# Designing a minibinder for a molybdopterin synthase subunit

The target is the molybdopterin synthase sulfur carrier subunit from an unclassified Sutterella.

Target sequence: MKIEVKYFALLREAVAVDSETIELEAAAATVNDVREKLCEDPSRRTAFETVKRIRAAVNGEMAPMTAEVKDGDVVAFFPPVTGG

Starting minibinder: SPEQDRKTLEFIKKMLKSLKRKGISLIRRARAAQAQGLSAELKQAVREWLSDSRAQVENAQNHMKKVGPDAELIRGIANVQANLRELEKLLAAS

The predicted pose of the binder on its target:
């Protein structure tokens, strides 16, 4: 399946791209599987490890890391924003 | 790319619409619970929503700096910010 990934805020800065497409060979996958696939690249792994408590959204809906993803889905990752 | 910029714009629009709907629901729940006090679970849901909403407003504003203003995105920001202000008040009163 093909997944479009989008990065926002500090995570986008750490990865240095706005978006990328990845392919998962599985017919069923979760948001966490997308993150694990991205983290096979050492630069992506460093970015995800540096930015703590990363949030995710699937097709415009906030989603947990356990949420199912399907072929053609758009998954976004970004850090939380906490009040000062 | 222009195609990716359009897809990002549409994604952010969807997120703001979803956050608006969730914000309205949380406001109704928080108002209904004022007499008893908001549960720990409801307070946590509100705090998480506030964090997500602030992130997406920032993402929307940053994207418009890149691609120019978009009327629907501006309205989406305003709607989420109104819910954000109300939930901040309800959380502070709890």
């Amino acid at each position: 399946m093909k997944i479009e990934v989008k990065y926002f805020a500090l995570l986008r800065e750490a990865v240095a791209v706005d978006s990328e497409t990845i392919e998962l060979e599985a017919a069923a996958a979760t948001v966490n599987d997308v993150r694990e696939k991205l983290c096979e690249d050492p630069s992506r792994r460093t970015a995800f490890e540096t930015v703590k408590r990363i949030r995710a959204a699937v097709n415009g809906e906030m989603a947990p890391m356990t949420a199912e993803v399907k072929d053609g889905d758009v998954v976004a990752f970004f850090p939380p924003v906490t009040g000062g | 790319s222009p195609e990716q910029d359009r897809k990002t714009l549409e994604f952010i629009k969807k997120m703001l619409k979803s956050l608006k709907r969730k914000g309205i629901s949380l406001i109704r729940r928080a108002r209904a619970a004022q007499a008893q006090g908001l549960s720990a679970e409801l307070k946590q849901a509100v705090r998480e929503w506030l964090s997500d909403s602030r992130a997406q407003v920032e993402n929307a504003q940053n994207h418009m700096k890149k691609v120019g203003p978009d009327a629907e995105l501006i309205r989406g920001i305003a709607n989420v910010q109104a819910n954000l202000r109300e939930l901040e008040k309800l959380l502070a009163a709890s």

All structures and binding effects described here are computed predictions, not measurements.

1. What happens when binder Arg21, in the first helix, changes to Leu? The mutation is predicted to be harmless but no help, so the starting sequence remains the working design. Leucine cannot keep arginine's salt bridge to target Glu61, and binder Ser18 also loses its hydrogen bond to that glutamate. These polar links seem to contribute little.

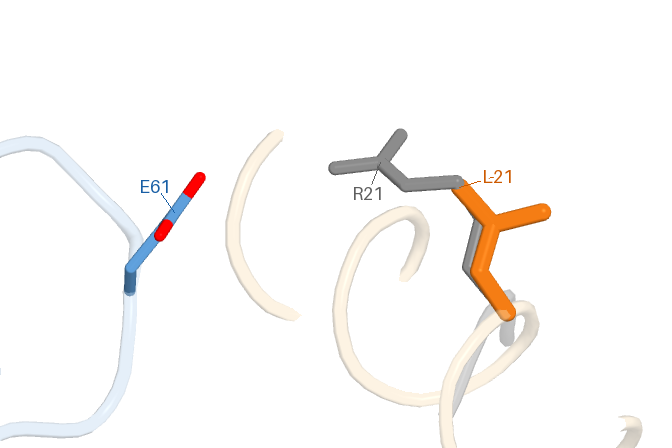
Arg21 to Leu beside target Glu61, with the old side chain gray, the new one orange and the target residue blue. The close-ups each come from a single predicted structure, whose polar contacts are dashed; only those that persist from model to model count as bonds in the text.

2. How does the second helix take Asp52 to Tyr together with Arg54 to Leu? This mutant ranks worse. Asp52 forms a salt bridge with target Arg55 and rests against Met62. Tyrosine gives up the charge pair, lying instead against target Arg55, Met62 and Phe78 and hydrogen bonding to the backbone of Ala56 and Ala63. Meanwhile, Leu54 only grazes target Val81, where arginine packs well. Either mutation could be responsible.

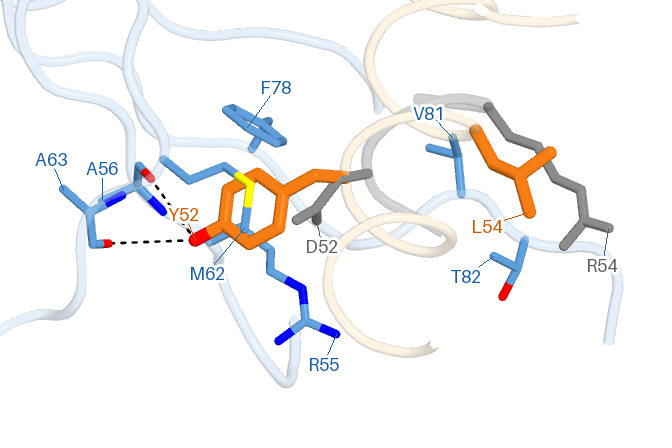
Asp52 to Tyr and Arg54 to Leu, with target Arg55, Ala56, Met62, Ala63, Phe78 and Val81.

3. What about two aromatic residues in that helix, Asp52 to Trp and Asn59 to Phe? The predicted loss is large. In the working design, Asp52 pairs with target Arg55 and binder Asn59 lies against target Phe8. The mutant cannot be placed reliably on the target, so its contacts are unknown, though lost charge and added bulk are plausible causes.

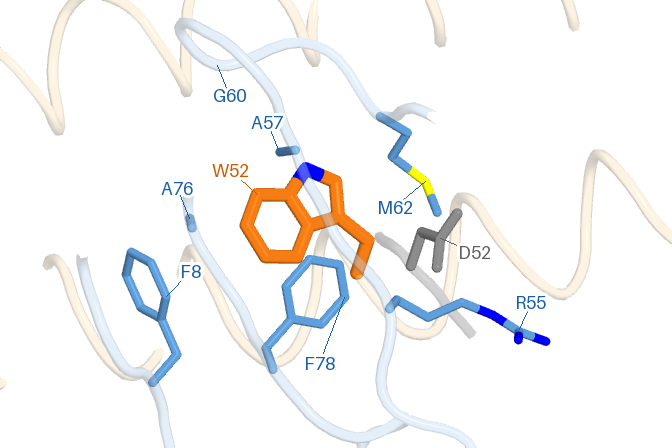
Asp52 to Trp, with target Phe8, Arg55, Met62 and Phe78.

4. Does it matter if binder Ser51, in the second helix, becomes Gly? It does: the mutant outperforms in silico and becomes the working design. Serine hydrogen bonds to the backbone of Val81 in the target's tail, while glycine makes a backbone-to-backbone bond there. Binder Ala55 also gains contact with target Pro80, and binder Met15 with target Met62. Removing the side chain may let the helix settle closer.

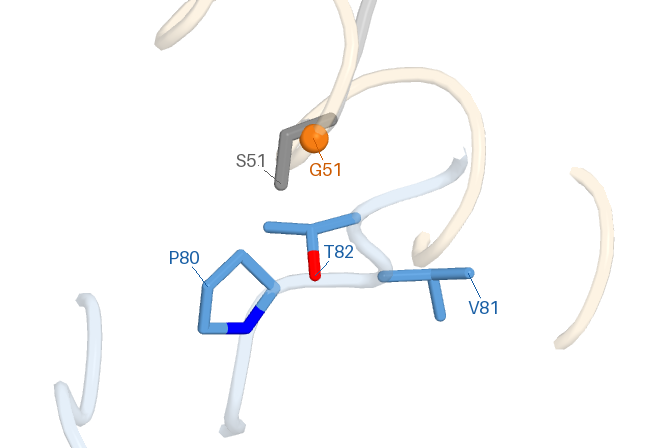
Ser51 to Gly, with target Pro80, Val81 and Thr82.

5. What follows from Lys14 to Gln in the first helix and Arg54 to Pro in the second? The calculation strongly disfavors the pair. Position 14 only brushes the target with either side chain. Proline keeps arginine's contact with target Val81 but loses Gly83, and the links from binder Met15 to target Met62 and from binder Ser18 to target Glu61 disappear. Proline's tendency to disrupt helices makes it the likelier culprit, although the mutations are not separated.

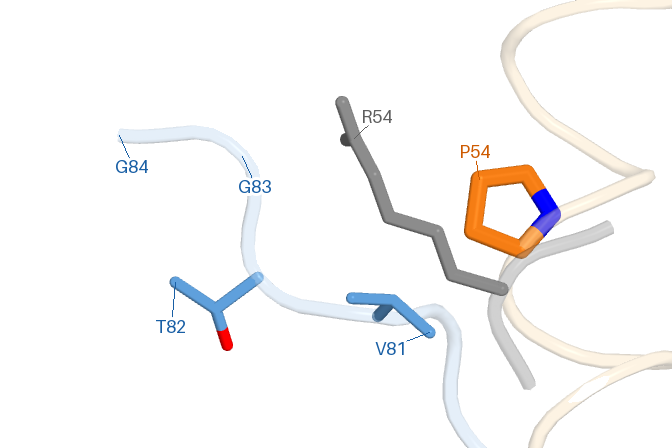
Arg54 to Pro, with target Val81, Thr82, Gly83 and Gly84.

6. How does the binder fare with a glutamate in each of these helices, Thr8 to Glu and Asp52 to Glu? It ranks far worse, and no dependable model of the complex emerges. Thr8 normally hydrogen bonds to target Lys6 and nestles against Lys6 and Phe8, a spot that may not suit a longer, charged side chain. Glu52 preserves the charge that pairs with target Arg55 but alters its reach. The blame cannot be divided.

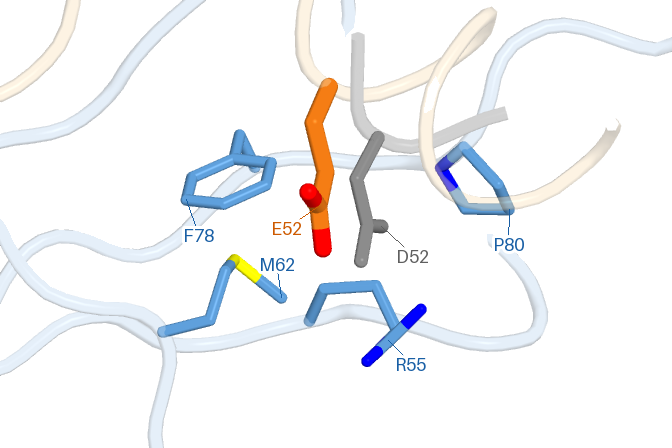
Asp52 to Glu, with target Arg55, Met62, Phe78 and Pro80.

7. What if both helices become more hydrophobic, through Thr8 to Val and Ala55 to Leu? The combination is predicted to be very harmful, and how the mutant would sit on the target is uncertain. Valine has threonine's shape but lacks the hydroxyl to bond with target Lys6. Binder Ala55 fits against target Phe78 and Pro80, where leucine may be too large. Either effect could unseat the binder.

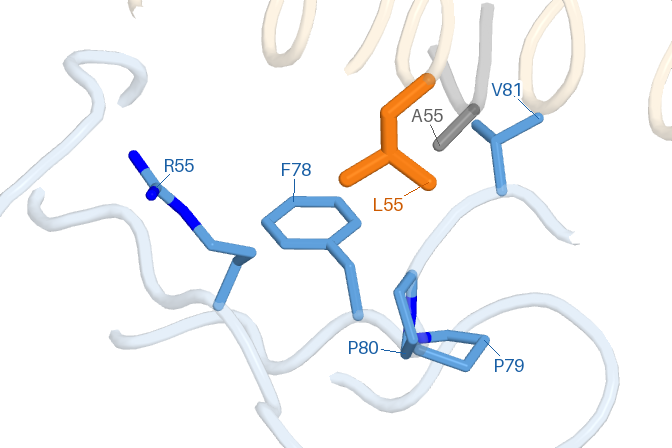
Ala55 to Leu, with target Arg55, Phe78, Pro79, Pro80 and Val81.

8. What does Arg54 to Tyr do on its own in the second helix? It underperforms in silico. Tyrosine still meets target Val81 but not Gly83. Binder Gly51 loses its backbone bond to Val81, binder Ala55 leaves target Pro80, and binder Met15 trades target Phe78 for Phe8. Arginine seems to seat the target's tail better, which also fits the reduced contact seen with leucine and proline.

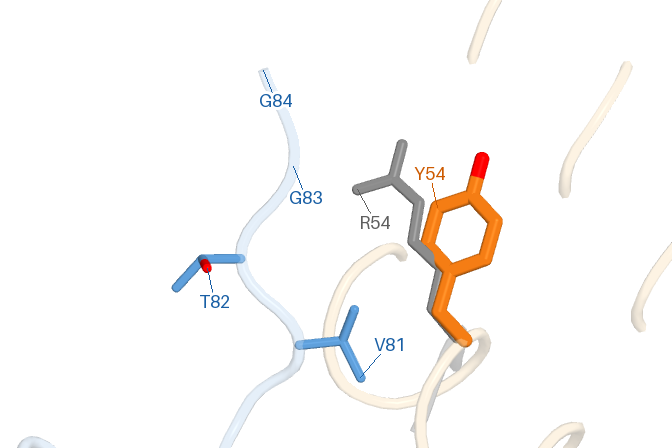
Arg54 to Tyr, with target Val81, Thr82, Gly83 and Gly84.

9. How do Val46 to Ile and Asn59 to Glu, both in the binder's second helix, affect the ranking? They bring a large predicted gain, and both enter the working design. Glu59 keeps asparagine's contact with target Phe8, adding a hydrogen bond to the backbone of target Ala9 and a salt bridge with target Arg12. Binder Gln56 now packs against Phe8, while binder Thr8 and Ile12 cease to. Position 46 has no lasting target contact before or after, so Glu59 probably drives the gain, though no mutant isolates it.

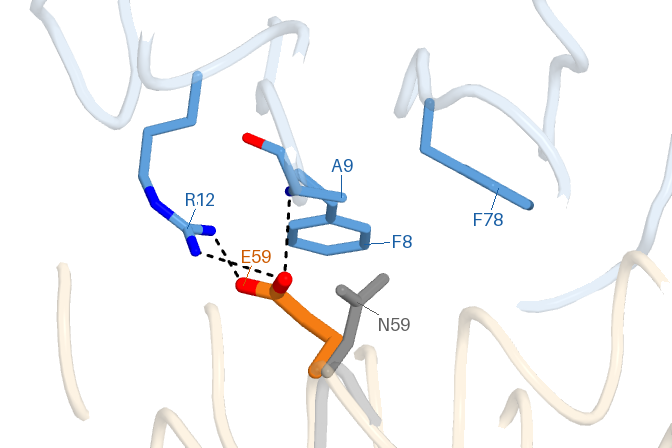
Asn59 to Glu, with target Phe8, Ala9, Arg12 and Phe78.

10. What comes of relocating an aromatic ring along the first helix, with Thr8 to Trp and Phe11 to Asn? This mutant ranks far worse and yields no trustworthy bound arrangement. Binder Phe11 covers a patch formed by target Phe8, Ala57, Asn59, Gly60, Val74 and Ala76. A small, polar asparagine is unlikely to fill that largely nonpolar surface, and tryptophan may crowd target Lys6, threonine's hydrogen-bond partner.

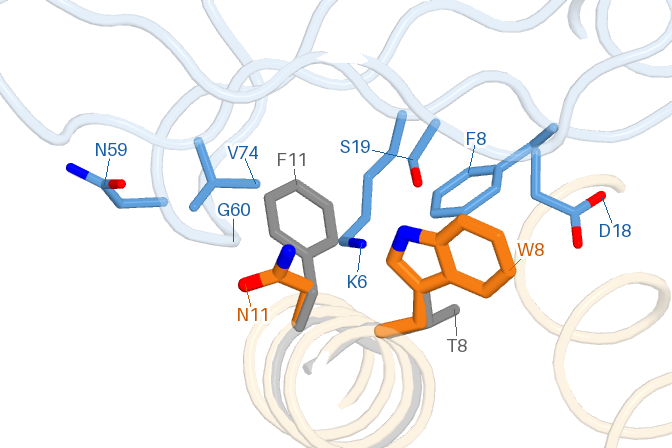
Thr8 to Trp and Phe11 to Asn laid onto the working design's pose, with target Lys6, Phe8, Asn59, Gly60 and Val74.

11. Does another negative charge in the second helix, binder Asn62 to Glu, make a difference? The ranking hardly moves, and the mutation is not kept. Both side chains only skim target Arg12, which suggests that being near an opposite charge is not enough without a steady pairing.

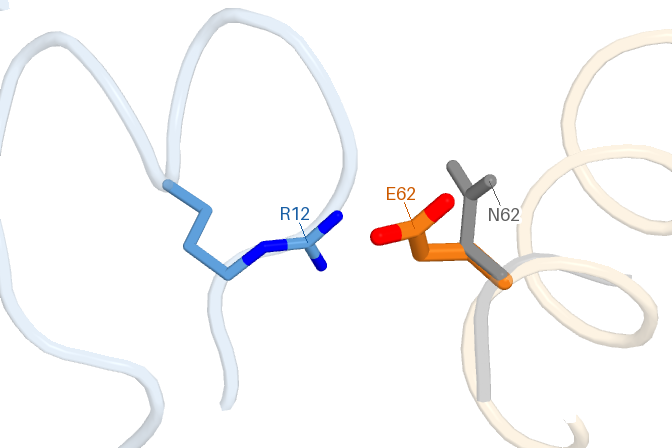
Asn62 to Glu, with target Arg12.

12. What is the effect of Lys20 to His in the first helix? It is neutral in the calculation, so the working design stands. Neither residue makes sustained contact with the target, leaving little at the interface to gain or lose.

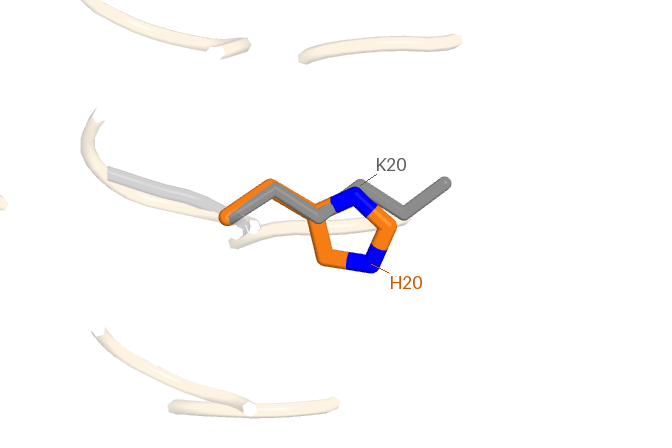
Lys20 to His, with no target residue close enough to draw.

13. How about exchanging charge for a nonpolar side chain in the second helix, with Glu58 to Leu? The mutant ranks about the same and is set aside. Leucine packs against target Val81, which glutamate scarcely reaches, but binder Asp52 loses some packing against target Arg55. The two effects may cancel, or both may be minor.

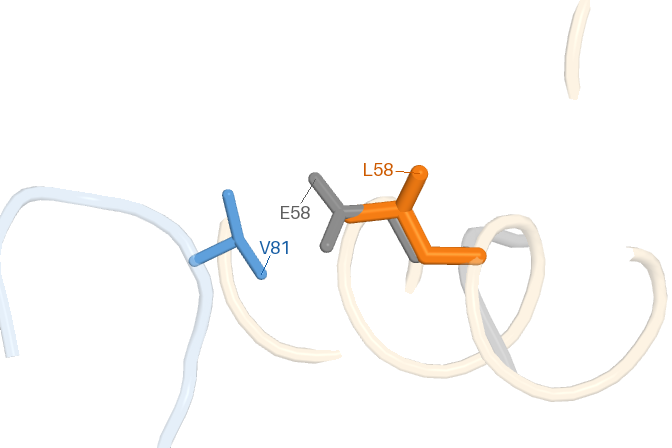
Glu58 to Leu, with target Val81.

14. Does trimming Gln36 to Ala in the first helix change anything? It is predicted to be harmless, with no benefit to carry forward. Neither side chain engages the target steadily. Binder Arg54 loses contact with target Gly83, hinting that this contact alone does not explain the preference for arginine there.

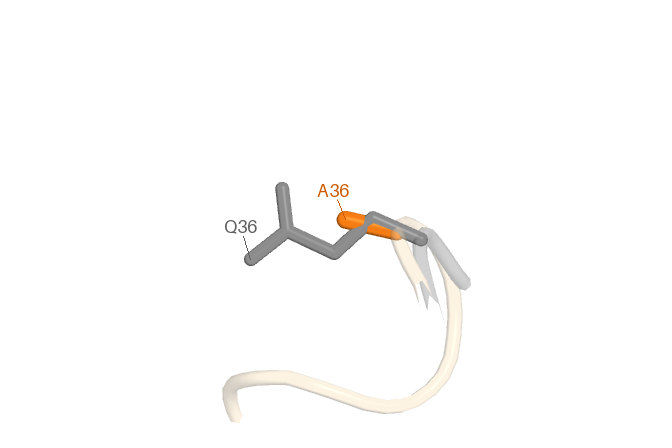
Gln36 to Ala, with no target residue close enough to draw.

15. What does a charge reversal in the first helix, Arg21 to Glu, produce? There is no clear predicted gain or loss, and arginine stays. The salt bridge with target Glu61 vanishes, and Glu21 finds no regular partner. As with leucine here, the bridge appears dispensable, perhaps because water competes well for these charges.

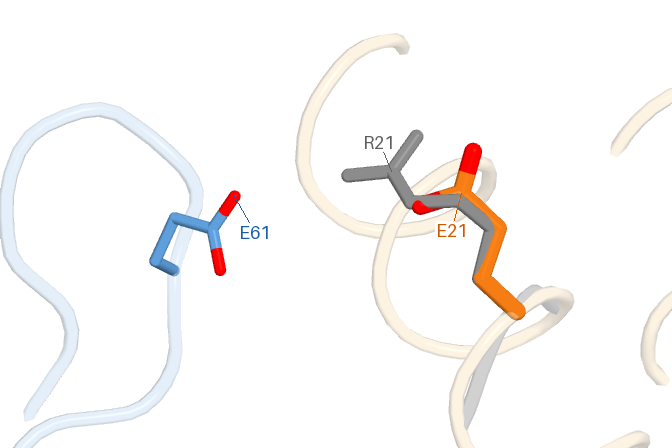
Arg21 to Glu, with target Glu61.

16. How does the first helix respond to one added hydroxyl, Phe11 to Tyr? The mutation is disfavored by the calculation. Tyrosine covers much the same patch as phenylalanine, reaches target Lys6, and hydrogen bonds to the backbone of target Ala57, Asn59, Gly60 and Val74. Binder Ile12 regains target Phe8, but binder Thr8, Met15 and Gln56 lose their packing against target Lys6, Met62 and Phe8, respectively. Burying a polar group and shifting its neighbors may cost more than the new bonds return.

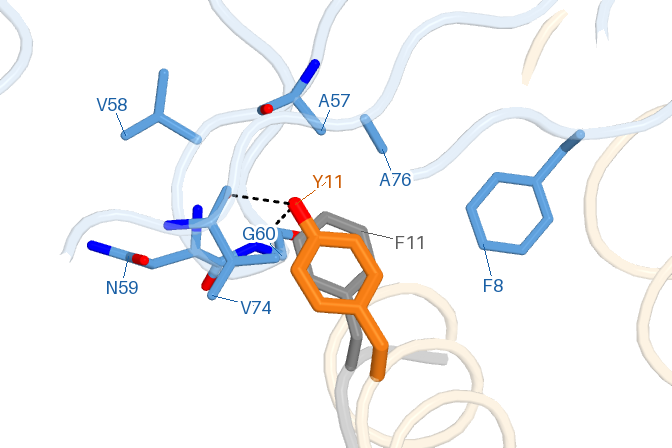
Phe11 to Tyr, with target Phe8, Ala57, Asn59, Gly60, Val74 and Ala76.

The best design overall carries Val46 to Ile, Ser51 to Gly and Asn59 to Glu. It ranks far better than the start, and its interface is predicted with confidence.

Final sequence: SPEQDRKTLEFIKKMLKSLKRKGISLIRRARAAQAQGLSAELKQAIREWLGDSRAQVEEAQNHMKKVGPDAELIRGIANVQANLRELEKLLAAS

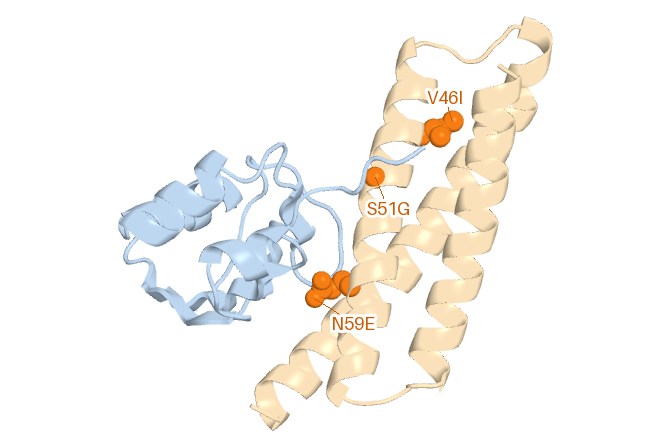
The whole final complex, with the target pale blue, the binder pale orange and the side chains that differ from the start as orange spheres.

What does this target want from a binder? The predictions favor a nonpolar center over its strands, with binder Phe11 on the patch around target Phe8, Val74 and Ala76, and binder Met15 against target Ala57, Met62 and Phe78. Along the target's tail, they favor glycine at binder position 51 for a backbone bond to Val81, arginine at 54, and probably a small residue such as alanine at 55. Binder Glu59 facing target Arg12, Asp52 facing target Arg55 and Thr8 bonding to target Lys6 also appear preferred, although that evidence comes from paired mutations.

The predictions argue against tyrosine at binder position 11 or 54 and, less directly, against proline at 54, a small polar residue at 11, and bulky replacements at 8, 52, 55 or 59. They are indifferent to the mutations tried at 20, 21, 36, 58 and 62. Extra contacts alone do not ensure a predicted gain, especially when they disturb the packing around them.